The target is a coil-containing protein from an unclassified Caudoviricetes virus.

Target sequence: MNNPIYDLDELSITWQRIVSCSKGELSNALYKGVTDKLSSNMVKYLEGYEYDIDELSKSYQRIASVSGSDHKLSKLLLSKISEQL

Starting antibody Fv, numbered sequentially along each chain: VH: EVQLQESGPSLVKPSQTLSLTCSVTGDSNILSARSWIRKFPGNKLEYMGYITYYGSIFYHPSLKSRISITRDTSKNQYYLQLNSVTTEDTATYYCARGLLKYWGQGTSVTVSS VL: DIVLTQSPATLSVTPGDSVSLSCRASQSVSNRLHWYQQKSHESPRLLIKYISKRESGIPSRFSGSGSGTDFTLSINSVETEDFGMYFCQQSQDLPKTFGGGTKLEIK

Here is the predicted structure of the unmutated complex.
Amino acid sequence: MNNPIYDLDELSITWQRIVSCSKGELSNALYKGVTDKLSSNMVKYLEGYEYDIDELSKSYQRIASVSGSDHKLSKLLLSKISEQL
Amino acid sequence: EVQLQESGPSLVKPSQTLSLTCSVTGDSNILSARSWIRKFPGNKLEYMGYITYYGSIFYHPSLKSRISITRDTSKNQYYLQLNSVTTEDTATYYCARGLLKYWGQGTSVTVSS
Amino acid sequence: DIVLTQSPATLSVTPGDSVSLSCRASQSVSNRLHWYQQKSHESPRLLIKYISKRESGIPSRFSGSGSGTDFTLSINSVETEDFGMYFCQQSQDLPKTFGGGTKLEIK
Repeated sequence: MNNPIYDLDELSITWQRIVSCSKGELSNALYKGVTDKLSSNMVKYLEGYEYDIDELSKSYQRIASVSGSDHKLSKLLLSKISEQL
Repeated sequence: EVQLQESGPSLVKPSQTLSLTCSVTGDSNILSARSWIRKFPGNKLEYMGYITYYGSIFYHPSLKSRISITRDTSKNQYYLQLNSVTTEDTATYYCARGLLKYWGQGTSVTVSS
Repeated sequence: DIVLTQSPATLSVTPGDSVSLSCRASQSVSNRLHWYQQKSHESPRLLIKYISKRESGIPSRFSGSGSGTDFTLSINSVETEDFGMYFCQQSQDLPKTFGGGTKLEIK
């Protein structure tokens, strides 16, 4: 039976693919719709659930590599990492 | 160092609203979730809910109709309101943050006539 | 809600004994199982996170193990400062829930 907690690893991989791939391949409306949905889900789960530092670090690397360290998701991931240090 | 401190009344009458404040000092991690937990007589712990910097809120389903968690980020404070209290709400109330590494000292609240 | 059942309810030991505390979940909590200690008149203290990862400053005599639904906190050679309450807590599902606790007391 599937666990209701969303897989952070899967979300961050999907983010990386969409952001890397979508320049020139997706309409602006589709790109915004998909990234808004992914971002909303990642914020919801990072704020409400606990992930270990290995999961957080992998996800941080993926988000920061395509969106930069100042991105909302990157900052939230660093916040969660610092909670555990 | 992160410090959390609960404040509020120690005695509340049945049917009234319990209002508590958590004051946070020394915490540069403003994005970490801010939680309320209570411990009943008999050592039972209950996670009541949280509020986050981006505005996400969670309330325990058994409290959903009576609980409100709010914040004032300019004062580094967050708040618990529990409406229509009964003697079964008698407990020690804690504020905590993140993975529940940092806890306040707790404040004992008795609901009694 | 995920129910966490801790056993035994009370464990009476002499300093120097080694003990194991059990926590069982009503459904899988993956690796999101954490252990807290609470001494009289103190707030809970995080001991072990994610089954087996000791929090900073926690003595090496504390260790955690288990998987899925069945978890153990072990204390190797109990010291006098270890007496108190121990709680497991899951963060897999909302609401987050705590076990009923195990009281570790001096024999």

All structures and effects described here are a structural model's predictions, and none has been verified by experiment.

## Heavy-chain Y50T

Heavy-chain Y50, in CDR-H2, rested against target G48. Replacing it with threonine was predicted to impair binding. The model could not place this variant reliably, but a short side chain may fail to reach the backbone that glycine leaves exposed.

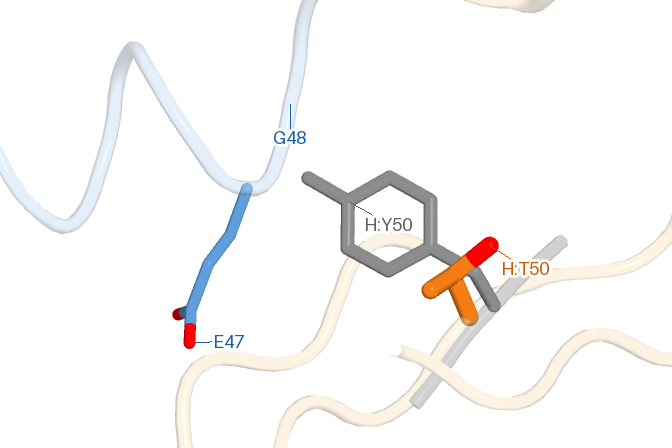
Heavy-chain Y50T near target E47 and G48, with the old side chain gray, the new one orange and target residues blue. These views use one predicted model apiece and draw its polar contacts as dashes; a bond that most other predictions lack is treated as absent in the text.

## Heavy-chain L31F/S56A/K101R

In the starting heavy chain, L31 packed against target K75, L76 and S79, S56 hydrogen-bonded to target E47, and K101 grazed target E83 and L85. Computed binding went down with L31F/S56A/K101R, and the pose became uncertain. Alanine cannot keep serine's hydrogen bond, though any of the edits could be responsible.

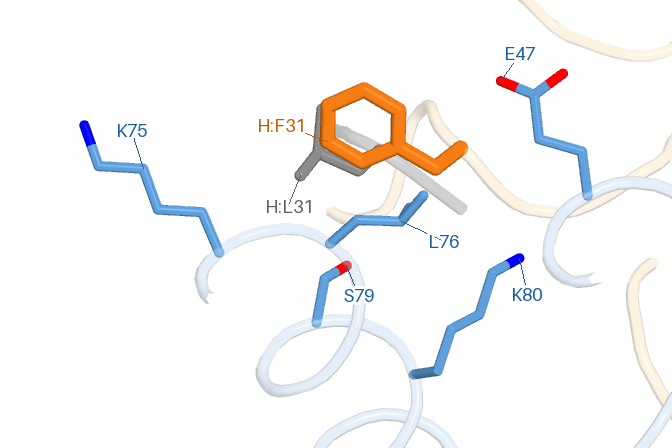
Heavy-chain L31F with target K75, L76 and S79.

## Light-chain S91I

Light-chain S91, in CDR-L3, sat against target E50. Isoleucine here was expected to hurt. No dependable structure emerged, but a bulky, branched hydrocarbon could plausibly crowd that glutamate.

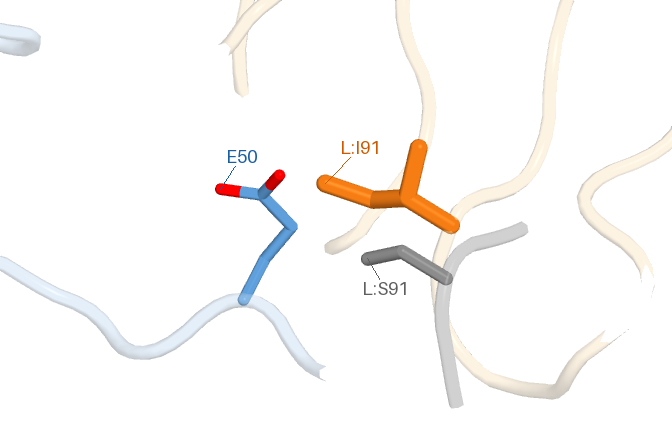
Light-chain S91I beside target E50.

## Heavy-chain N29K

Heavy-chain N29, in CDR-H1, hydrogen-bonded to target S79 and S82. The N29K variant was far less likely to bind, by the model, and its placement was unresolved. Lysine's length and charge may fit poorly against these small polar residues.

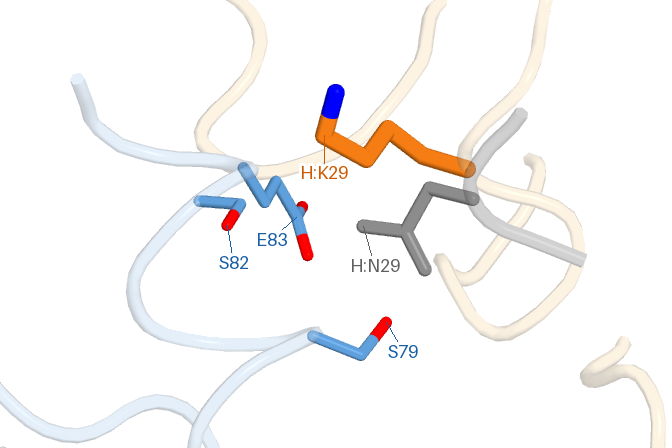
Heavy-chain N29K with target S79, S82 and E83.

## Light-chain P95Q

Light-chain P95, in CDR-L3, had no lasting contact with the target. P95Q was predicted to improve binding, and this variant became the incumbent.

Glutamine also stayed off the target. Elsewhere, light-chain R32 gained a salt bridge to target D52 and light-chain Y50 a hydrogen bond to target E50, while CDR-H1 lost some contacts. Removing proline's constraint may have let the loop settle differently, but the contacts give no direct explanation.

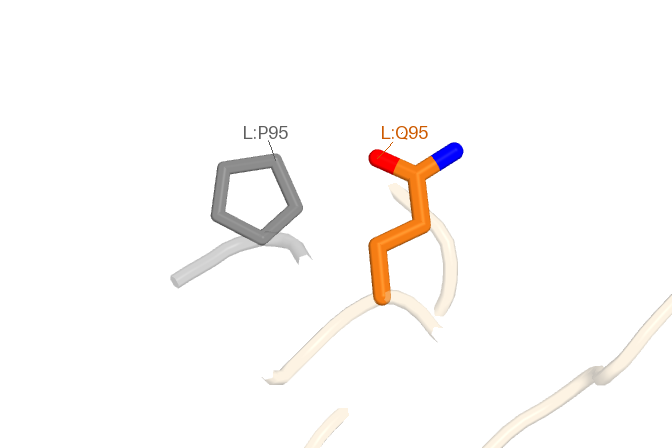
Light-chain P95Q, with no target residue close enough to draw.

## Light-chain Y50W

In the incumbent, light-chain Y50 of CDR-L2 hydrogen-bonded to target E50 and packed against target E50 and Q84. Tryptophan was expected to enhance affinity, and Y50W was carried forward.

The new ring spread across target E50, Y51, D52 and Q84, and hydrogen-bonded to Q84. A broad aromatic face with its own hydrogen-bond donor probably suits this polar patch.

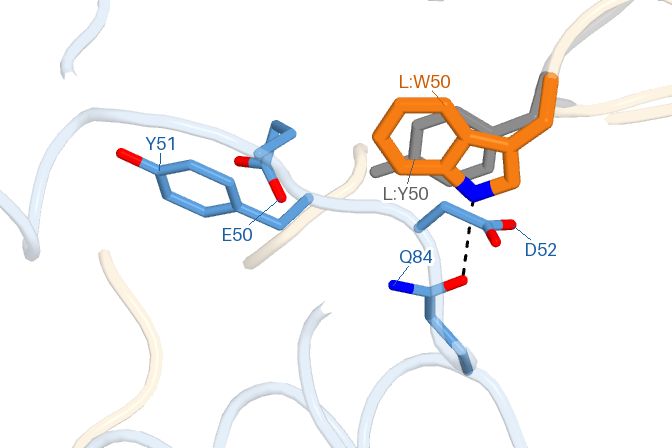
Light-chain Y50W with target E50, Y51, D52 and Q84, the old binder overlaid on the new pose.

## Heavy-chain S56D and light-chain K49L

Heavy-chain S56 hydrogen-bonded to target E47, and the light-chain framework residue K49 to the backbone of target Q84. Together, S56D and K49L sent computed binding sharply down, leaving no trustworthy pose. Aspartate could repel the target glutamate, and leucine's side chain cannot donate a hydrogen bond. Their separate costs are unknown.

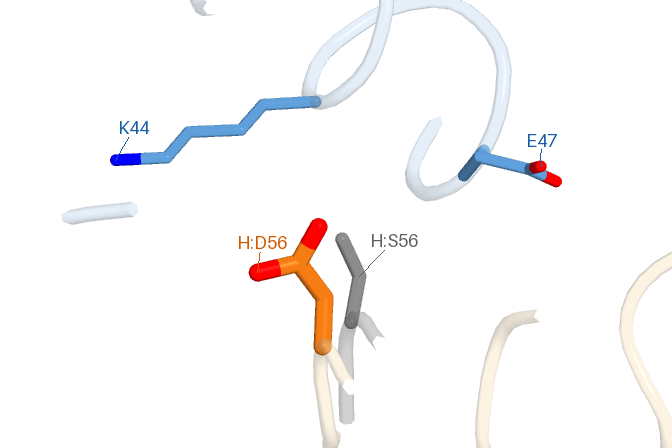
Heavy-chain S56D near target K44 and E47.

## Heavy-chain N29T and light-chain K53R

Heavy-chain N29 again bonded to target S79 and S82, while light-chain K53 formed a salt bridge with target D52. Combining N29T with K53R left predicted binding about the same, so the incumbent stayed.

Threonine only brushed target S82, and arginine paired with target D54 instead. Gains and losses may have cancelled. Alternatively, asparagine's bonds may be dispensable as long as its replacement is compact, unlike the earlier lysine.

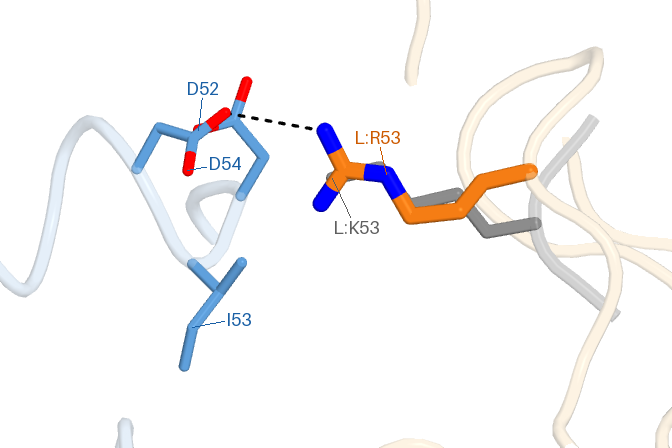
Light-chain K53R with target D52, I53 and D54.

## Light-chain K96S

Light-chain K96, in CDR-L3, now hydrogen-bonded to the backbone of target G48. Shortening it to serine was expected to reduce affinity.

Serine made no persistent contact, although heavy-chain Y50 picked up a bond to the same glycine. Lysine's reach and its positive charge near target E50 were probably useful.

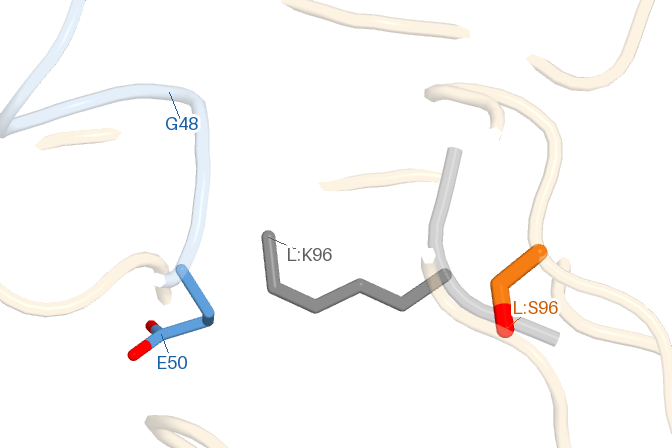
Light-chain K96S near target G48 and E50.

## Light-chain R32Y

Light-chain R32, in CDR-L1, packed against target I5, hydrogen-bonded to the backbone of target E50 and formed a salt bridge with target E55. R32Y was predicted to impair binding severely.

Tyrosine merely skimmed the two glutamates, and light-chain K53 lost its salt bridge to target D52. A neutral ring apparently could not replace arginine's combination of reach, charge and hydrogen bonding.

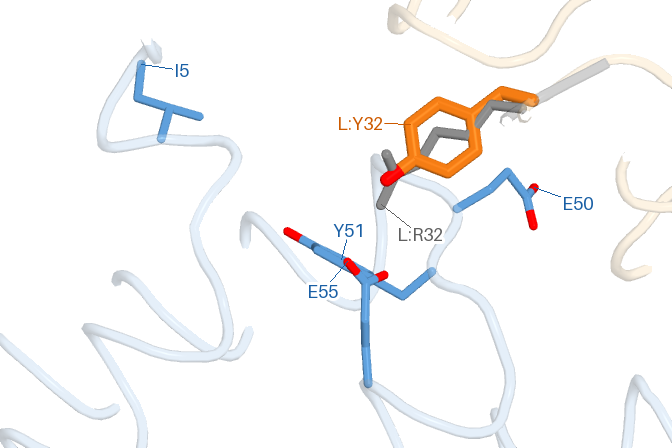
Light-chain R32Y with target I5, E50, Y51 and E55.

## Light-chain L94Y

Light-chain L94, in CDR-L3, lay against target G48 and Y49. With tyrosine there, computed binding was essentially unchanged, and the edit was not kept.

The ring extended to target N3 and I5 and hydrogen-bonded to the backbone of target Y45. However, light-chain R32 lost its packing on target I5 and light-chain K96 its bond to target G48, which may have offset those gains.

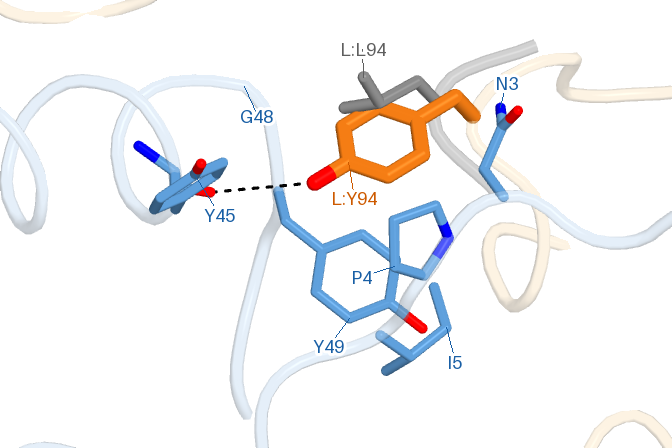
Light-chain L94Y among target N3, I5, Y45, G48 and Y49.

## Heavy-chain L31Y/L99I and light-chain S91A

Heavy-chain L31 packed against target K75 and S79, heavy-chain L99 against target E50 and Q84, and light-chain S91 against target E50. With L31Y, L99I and S91A together, the design was more likely to bind, by the model, and it became the incumbent.

Each new residue kept the same partners. Light-chain H34 gained a hydrogen bond to target E50, light-chain N31 one to target D52, and the heavy-chain Y53 backbone one to target E47. The fit may have improved subtly, though no single edit can take the credit. Alanine, unlike the earlier isoleucine, kept light-chain position 91 small.

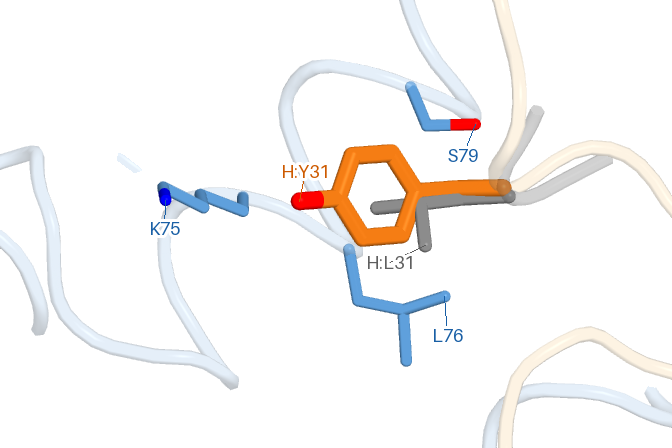
Heavy-chain L31Y with target K75, L76 and S79.

## Heavy-chain Y54E

Heavy-chain Y54, in CDR-H2, covered target V43, E47 and K72, and its backbone hydrogen-bonded to E47. Y54E was expected to hurt.

Glutamate formed a salt bridge with target K72 but gave up the packing on V43 and K72, and the backbone bonds from heavy-chain positions 53 and 54 to target E47 disappeared. The ring's coverage seems to have been worth more than a charge pair, especially with another acid so close.

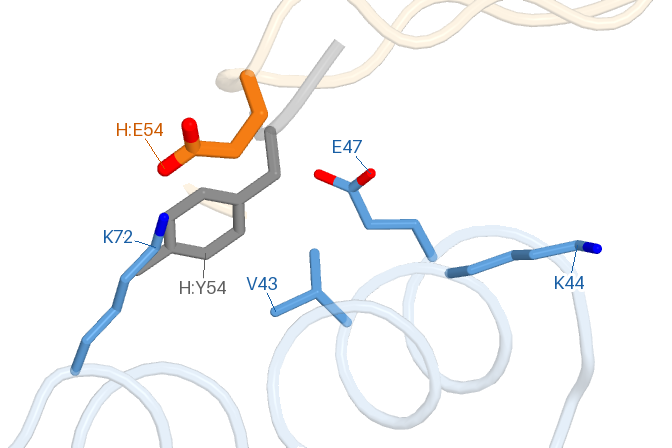
Heavy-chain Y54E with target V43, E47 and K72.

## Heavy-chain Y31H and light-chain W50A/D93S

Heavy-chain Y31 packed against target K75 and S79, light-chain W50 spanned target E50 to D52 plus Q84, and light-chain D93 lightly touched target N3, G48 and Y49. Computed binding fell when Y31H, W50A and D93S were combined.

Histidine lay against target L76 and S79, serine grazed target Y49, and alanine made no stable contact. Losing tryptophan's broad footprint is the likeliest cause, although this variant did not isolate it.

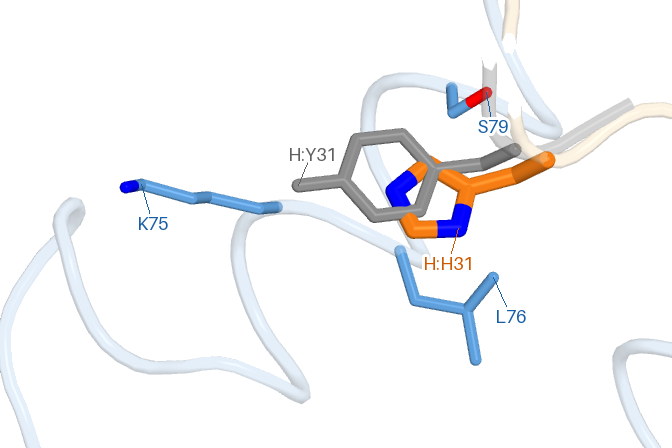
Heavy-chain Y31H near target K75, L76 and S79.

## Heavy-chain S56N and light-chain Q92F

By now, heavy-chain S56 hydrogen-bonded to the backbone of target K44, while light-chain Q92 only brushed target I5 and Y49. Pairing S56N with Q92F was predicted to improve binding, and both edits were kept.

Asparagine hydrogen-bonded to target E47, while phenylalanine made only glancing contact with target P4 and Y49. A neutral donor suits a glutamate partner, so asparagine may explain the gain, but the edits were not tested separately.

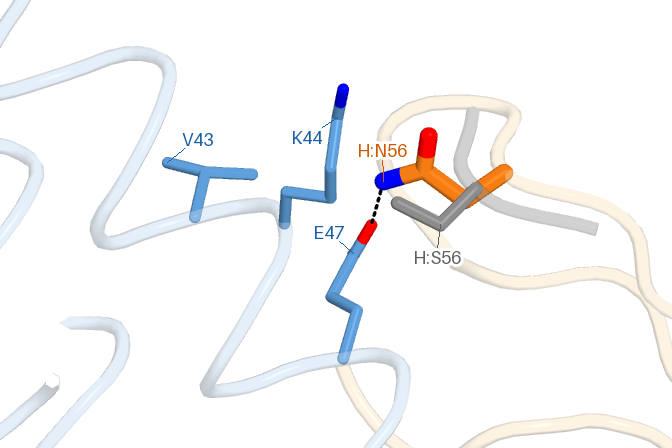
Heavy-chain S56N with target V43, K44 and E47.

## What the predictions favor

The best design carried heavy-chain L31Y/S56N/L99I and light-chain Y50W/S91A/Q92F/P95Q. Its interface was modelled confidently, and it was predicted to bind far better than the starting antibody.

Final sequence: VH: EVQLQESGPSLVKPSQTLSLTCSVTGDSNIYSARSWIRKFPGNKLEYMGYITYYGNIFYHPSLKSRISITRDTSKNQYYLQLNSVTTEDTATYYCARGILKYWGQGTSVTVSS VL: DIVLTQSPATLSVTPGDSVSLSCRASQSVSNRLHWYQQKSHESPRLLIKWISKRESGIPSRFSGSGSGTDFTLSINSVETEDFGMYFCQQAFDLQKTFGGGTKLEIK

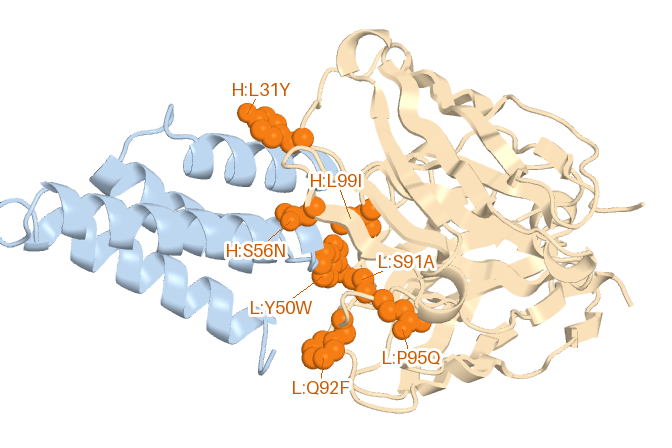
The final complex, with the target pale blue, the binder pale orange and side chains that differ from the start shown as orange spheres.

The predictions favor positive charge and hydrogen-bond donors around the target's acidic stretch from E47 to E55. Light-chain R32 reaches target E55 and the E50 backbone, and light-chain K96 reaches the G48 backbone. Target E47 appears to suit neutral donors such as heavy-chain T52 and N56.

Aromatic rings are favored at light-chain 50, where tryptophan covers target E50 to D52 and Q84, and at heavy-chain 50 and 54, against target G48 and the V43/K72 patch. Light-chain 91 seems to need a small residue and heavy-chain 29 a compact polar one, while glutamine is preferred to proline at light-chain 95.

The model argues against shrinking those rings, removing the charge at light-chain 32 or 96, putting long or bulky side chains at heavy-chain 29 or light-chain 91, and placing acids beside target E47.